Side-chain swaps in a minibinder against a Microvirga DUF465 protein

The surface covered by the binder lay mainly on two helical stretches of the target, a DUF465 domain-containing protein from Microvirga. It combined a patch of leucines and isoleucines with polar and charged side chains.

Target sequence: MSVFEIDTSRTALEETHSQAPALKIIYQSLLTTLTNLDFAYEREREQLNSSSMKPKERTRALGLLRENHRERRAPYLRQLAILQERLHR

Starting sequence of the 93-residue minibinder: SPTLKEIMKIEEETQELAKSPASEEEIEVAEILIEQLKSLKKMLKRELKRAKAEGSEESKKEVEELEDMITKIDTLLVMLRDILKEKKREMRQ

In silico complex, binder last:
Amino acid sequence: MSVFEIDTSRTALEETHSQAPALKIIYQSLLTTLTNLDFAYEREREQLNSSSMKPKERTRALGLLRENHRERRAPYLRQLAILQERLHR
Amino acid sequence: SPTLKEIMKIEEETQELAKSPASEEEIEVAEILIEQLKSLKKMLKRELKRAKAEGSEESKKEVEELEDMITKIDTLLVMLRDILKEKKREMRQ
Repeated sequence: MSVFEIDTSRTALEETHSQAPALKIIYQSLLTTLTNLDFAYEREREQLNSSSMKPKERTRALGLLRENHRERRAPYLRQLAILQERLHR
Repeated sequence: SPTLKEIMKIEEETQELAKSPASEEEIEVAEILIEQLKSLKKMLKRELKRAKAEGSEESKKEVEELEDMITKIDTLLVMLRDILKEKKREMRQ
């Protein structure tokens, strides 16, 4: 029994565990959701910019929109970072 | 709403998780979904407090929608916690 055979067996087992299809699926799901959040934010920002809202009210609404967007992204960014580490990327 | 779409996507993922065999990966997925729902609920509760303080007729509709989303999140959290307990039990056998 050689080290190569043992390493091949360990590598195959590790690849099976690292293939983690459930974790890869959720990773792609989180990335897709984050991308959609960013697109929605840009659309909402454009709607506010083109609205008939008074300038002071529009500036406030844009600030709230930006801060809410930052807060909505944060858990996705955190989870994606954890998953990248877990998936050995 | 984009937030409702997020909740519905998590609901679909929860239903798929309930059907899958137990594994360490499925436990990790359940924990990820739980944390996502807790973060969404925290944000929605803050929005709910703001909408209630506003008190307008427009805000009454917003309050109802936010409360419905929080209720759906709480239901999913109960489901996920039960799924997590069952998968952990299966892994010990």

Initially, the binder's first helix met target S29, T33, R72 and Y76, while its second ran from target A22 and L23, past I26 and Q79, to E71. Each mutant was made from the best design so far and compared with it. All structures and binding outcomes described here came from computation, and none was measured.

1. The first mutant combined E6L and E25V. Binder E6, in helix 1, had touched target T33, hydrogen-bonded to Y76 and formed a salt bridge with R72, while E25, in helix 2, lay against target A20, A22 and L23. With these swaps, engagement was predicted to be greatly impaired. No reliable pose emerged, so the cost could not be assigned to either lost carboxylate.

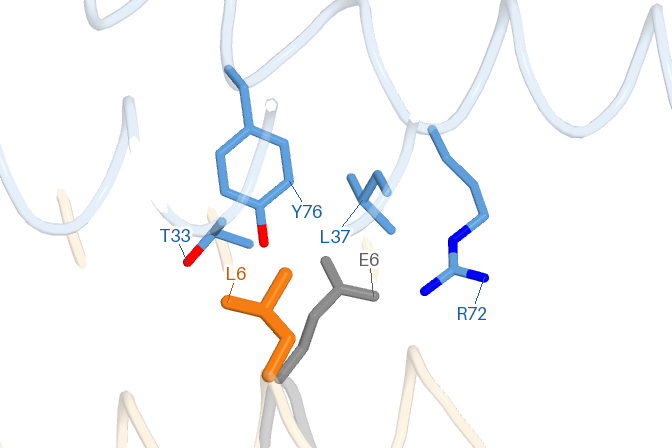
E6L is laid onto the earlier pose near target T33, R72 and Y76, with the old side chain gray, the new one orange and target residues blue. Each close-up shows one of several predicted models, with close polar atoms joined by dashes; only those that persist from model to model count as bonds in the text.

2. K9H and E25M replaced the helix 1 lysine resting on target S29 and the glutamate beside target A20, A22 and L23. Predicted affinity came out far behind that of the starting design. The binder could not be placed with confidence, leaving no contacts to explain the loss.

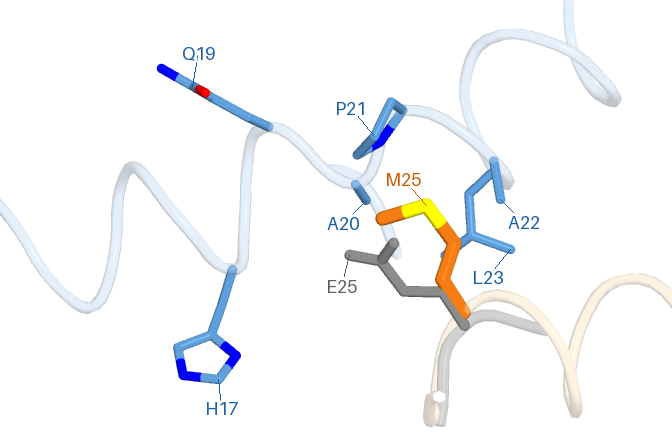
E25M is overlaid on the earlier pose beside target A20, A22 and L23.

3. K9I changed only the lysine next to target S29. This mutant was modelled as engaging less tightly than the starting design. Its pose was uncertain, but a branched hydrocarbon may have suited the serine hydroxyl less well than a flexible, polar lysine did.

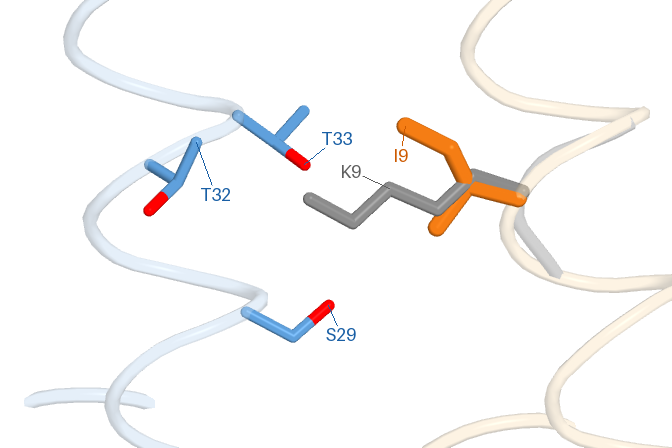
K9I is superimposed on the earlier pose near target S29, T32 and T33.

4. E6D shortened the glutamate that reached target T33, R72 and Y76, and E25S trimmed the one against target A20, A22 and L23. The prediction was for sharply reduced binding, with no dependable pose. Keeping the charge at position 6 was not sufficient in this pair, although either swap could have been responsible.

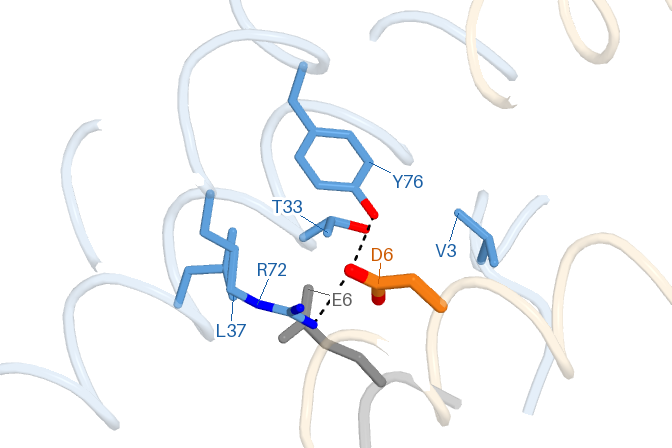
E6D is shown with target T33, L37, R72 and Y76.

5. T3Q and E26I altered a helix 1 threonine hydrogen-bonded to target R72 and a helix 2 glutamate that grazed target A22. Together they were expected to impair engagement severely. The modelled complex was too uncertain to show why.

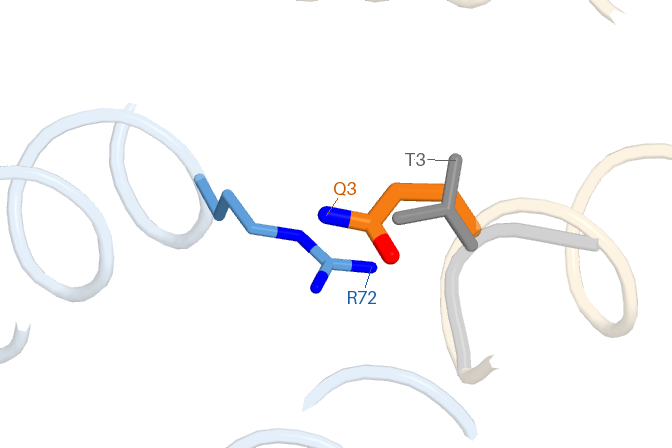
T3Q is laid onto the earlier pose next to target R72.

6. E28Y replaced a helix 2 glutamate that lay against target L23 and formed a salt bridge with R86. Computed affinity fell behind that of the starting design, which remained the best so far. The tyrosine contacted target L23, L83 and R86, but this packing apparently did not repay the lost charge pair and the cost of accommodating a hydroxyl.

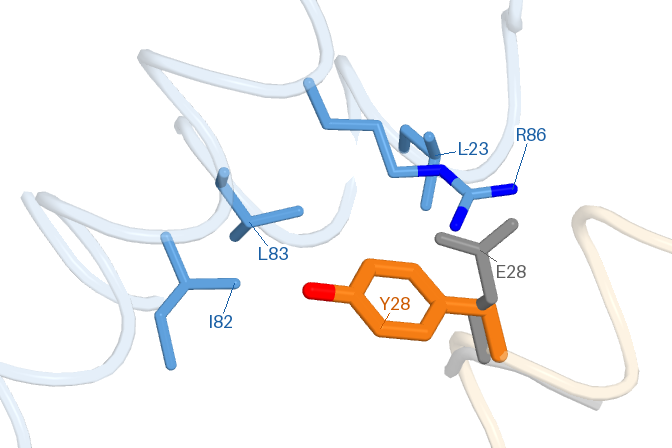
E28Y is shown among target L23, I82, L83 and R86.

7. E13Q and S39H changed a helix 1 residue hydrogen-bonded to target S29 and a helix 2 residue touching target P75. The mutant was predicted to bind more tightly than the starting design, and both swaps were carried forward. Q13 and H39 kept those contacts, while binder M43 gained packing against target E71 and binder E28 lost its packing against R86. The larger histidine may have fitted the surface better, but neither swap was tested alone.

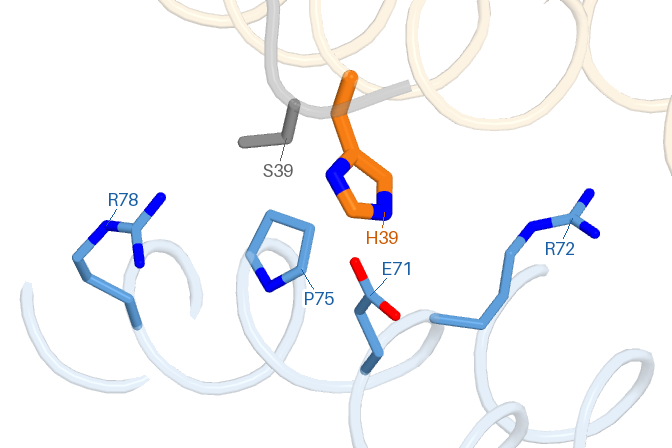
S39H is shown near target E71, R72, P75 and R78.

8. E28F replaced the glutamate that still touched target L23 and paired with R86. The calculation indicated enhanced binding, and the swap was kept. The ring lay against target L23, I82, L83 and R86; binder I32 gained a backbone hydrogen bond to target Q79, and H39 reached target E71. Lacking tyrosine's hydroxyl, phenylalanine probably suited this largely nonpolar patch better, although the two rings were tried in different backgrounds.

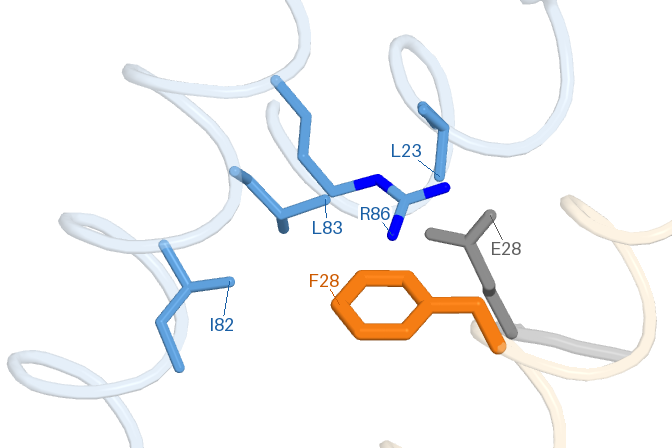
E28F is shown among target L23, I82, L83 and R86.

9. L33A cut back a helix 2 leucine that only brushed target I26. With this swap, engagement was predicted to be greatly impaired, and no trustworthy pose was found. So marginal a contact did not explain the loss; the leucine may have supported the binder's own fold.

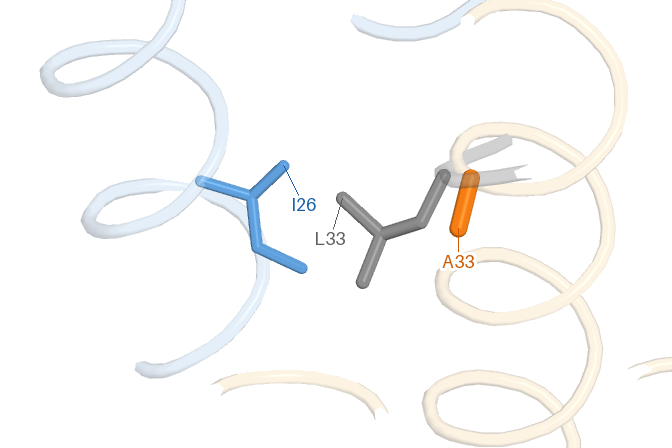
L33A is shown beside target I26.

10. I32L and E47D both fell in helix 2, where I32 had contacted target I26, Q79 and L83 and E47 had no lasting target partner. Predicted affinity came out ahead of the best design so far, and both swaps were retained. L32 kept the same contacts, D47 made no stable ones, and binder L33 now settled against target I26. Leucine's different branching may have eased local packing, though its contribution was not isolated.

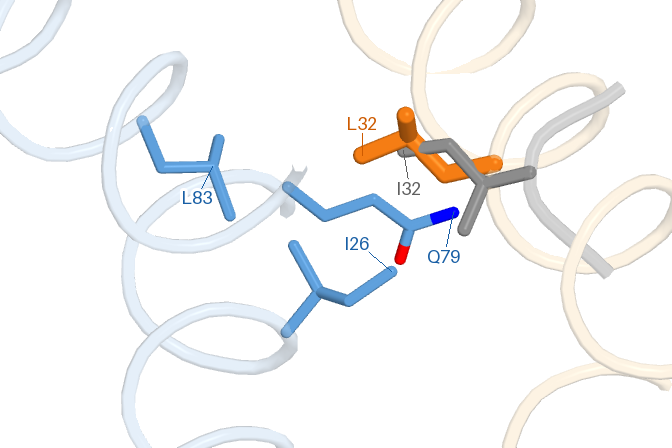
I32L is shown with target I26, Q79 and L83.

11. T3E and E25D changed the threonine hydrogen-bonded to target R72 and the glutamate lying on target A20 and L23. This mutant was modelled as binding more tightly and became the best design so far. E3 formed a salt bridge with target R72, and D25 formed one with R86 while still touching L23. Binder K9 gained hydrogen bonds to target S29 and T33, E6 exchanged its polar links to R72 and Y76 for one to T33, and H39 lost a hydrogen bond to the target E71 backbone. Pairing acids with arginines at opposite ends of the site plausibly outweighed those losses.

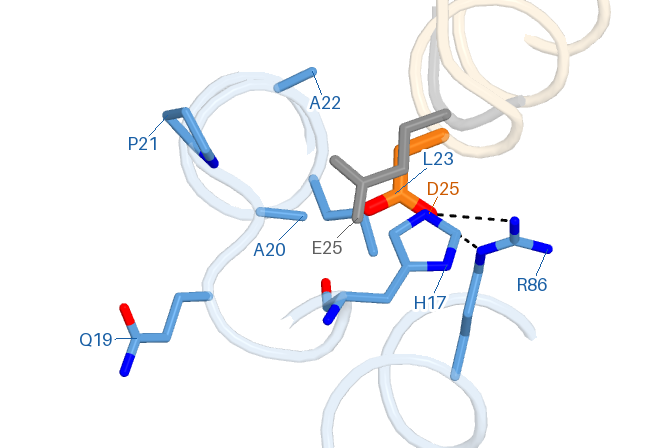
E25D is shown near target A20, L23 and R86.

12. L32W enlarged the leucine seated against target I26 and Q79. The predicted result was much weaker binding. Tryptophan also reached target L30 and L83, but binder L33 lost its packing on I26, E35 its hydrogen bond to Q79, and Q36 its packing on Q79. The bulky ring seemed to have pushed its neighbours away from the target.

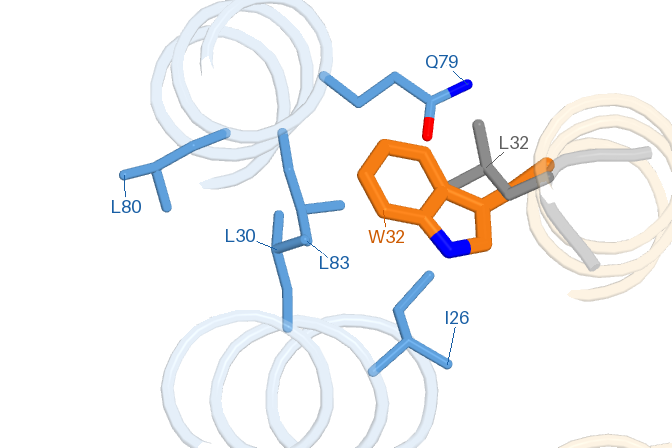
L32W is shown among target I26, L30, Q79 and L83.

13. E26D shortened the glutamate at the fringe of target A22, and L32M replaced the leucine on target I26 and Q79. Engagement was expected to be roughly preserved, and the swaps were not adopted. Contacts at both positions were unchanged, suggesting that flexible methionine could fit where leucine had.

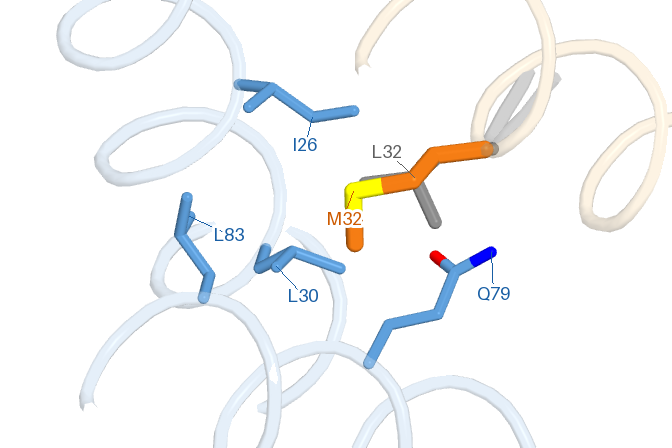
L32M is shown with target I26, L30, Q79 and L83.

14. P2E replaced a proline at the start of helix 1 that scarcely reached target A40. Computed affinity came out about even with the best design so far, so proline stayed. E2 rested on A40 and binder H39 shifted its hydrogen bond from the backbone of target R72 to that of E71, but K9 lost its hydrogen bonds to target S29 and T33. The gains and losses may have cancelled.

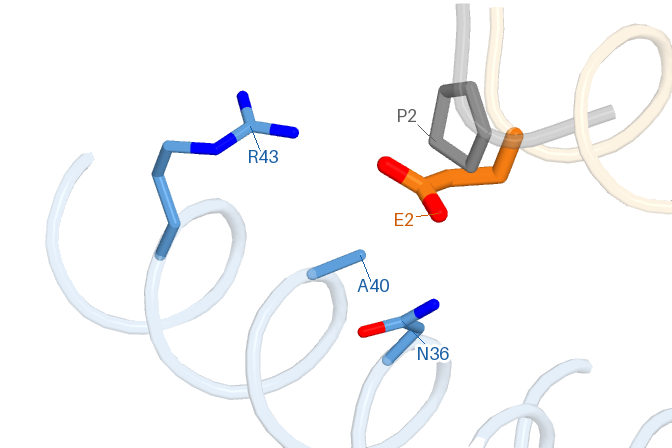
P2E is shown near target N36, A40 and R43.

15. E35S and R46S shortened two helix 2 residues, the first hydrogen-bonded to target Q79 and the second paired with target E71. The mutant was predicted to engage less tightly and was set aside. S35 only skimmed Q79, S46 had no persistent contact, and binder L32 lost its backbone hydrogen bond to Q79. Serine was probably too short for these partners, though the share of each swap was unresolved.

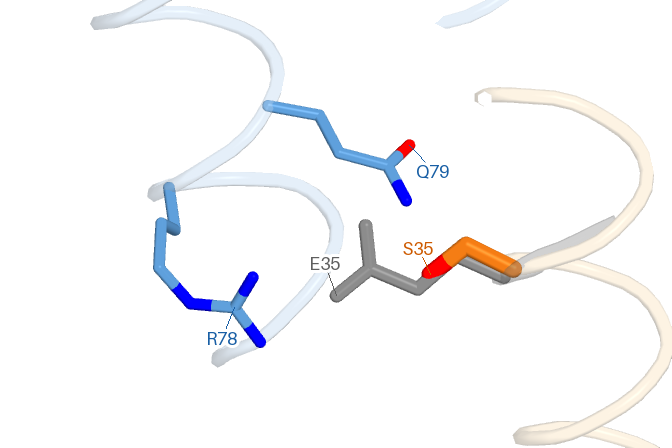
E35S is shown beside target R78 and Q79.

16. D25Q replaced the aspartate that touched target L23 and paired with R86. The calculation indicated greatly reduced binding, and aspartate was kept. Glutamine lay against target Q19 and L23 without the salt bridge, while binder V29 and L33 lost their packing on target A22 and I26, respectively. The charge pair had probably helped to seat this end of the helix.

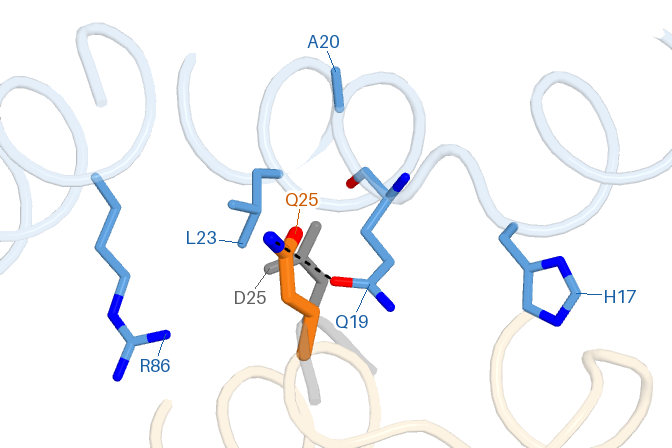
D25Q is shown near target Q19, L23 and R86.

The best design overall was mutant 11, which carried T3E, E13Q, E25D, E28F, I32L, S39H and E47D. It was predicted to bind far better than the starting design, and its interface was modelled with confidence.

Final sequence: SPELKEIMKIEEQTQELAKSPASEDEIFVAELLIEQLKHLKKMLKRDLKRAKAEGSEESKKEVEELEDMITKIDTLLVMLRDILKEKKREMRQ

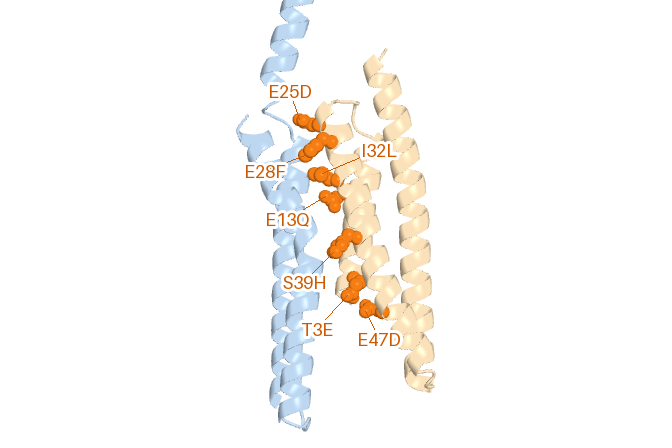
The final complex is shown with the target pale blue, the binder pale orange and side chains that differ from the start as orange spheres.

Taken together, the predictions favored a nonpolar face on binder helix 2. It consisted of F28 against target L23 and I82, with V29, L32 and L33 gathered around target I26. Position 32 suited a medium-sized chain, either leucine or, in one paired swap, methionine. Farther along, binder H39 and M43 covered the target region from E71 to Y76.

Around this face, the predictions favored complementary charges and polar groups. Binder D25 paired with target R86, E3 with R72, and R46 with E71; D47 also paired with R72 in the final model, although it had not when introduced. Binder E6, K9 and Q13 supplied hydrogen bonds along target S29 and T33, as E35 and Q36 did at target Q79.

The changes most clearly disfavored were tryptophan at binder position 32, alanine at 33 and glutamine at 25, followed by isoleucine at 9 and tyrosine at 28. Every mutant that lacked an acid at 25, altered E6 or shortened E35 and R46 was also predicted to bind worse, as was T3Q with E26I, though most of that evidence came from paired swaps.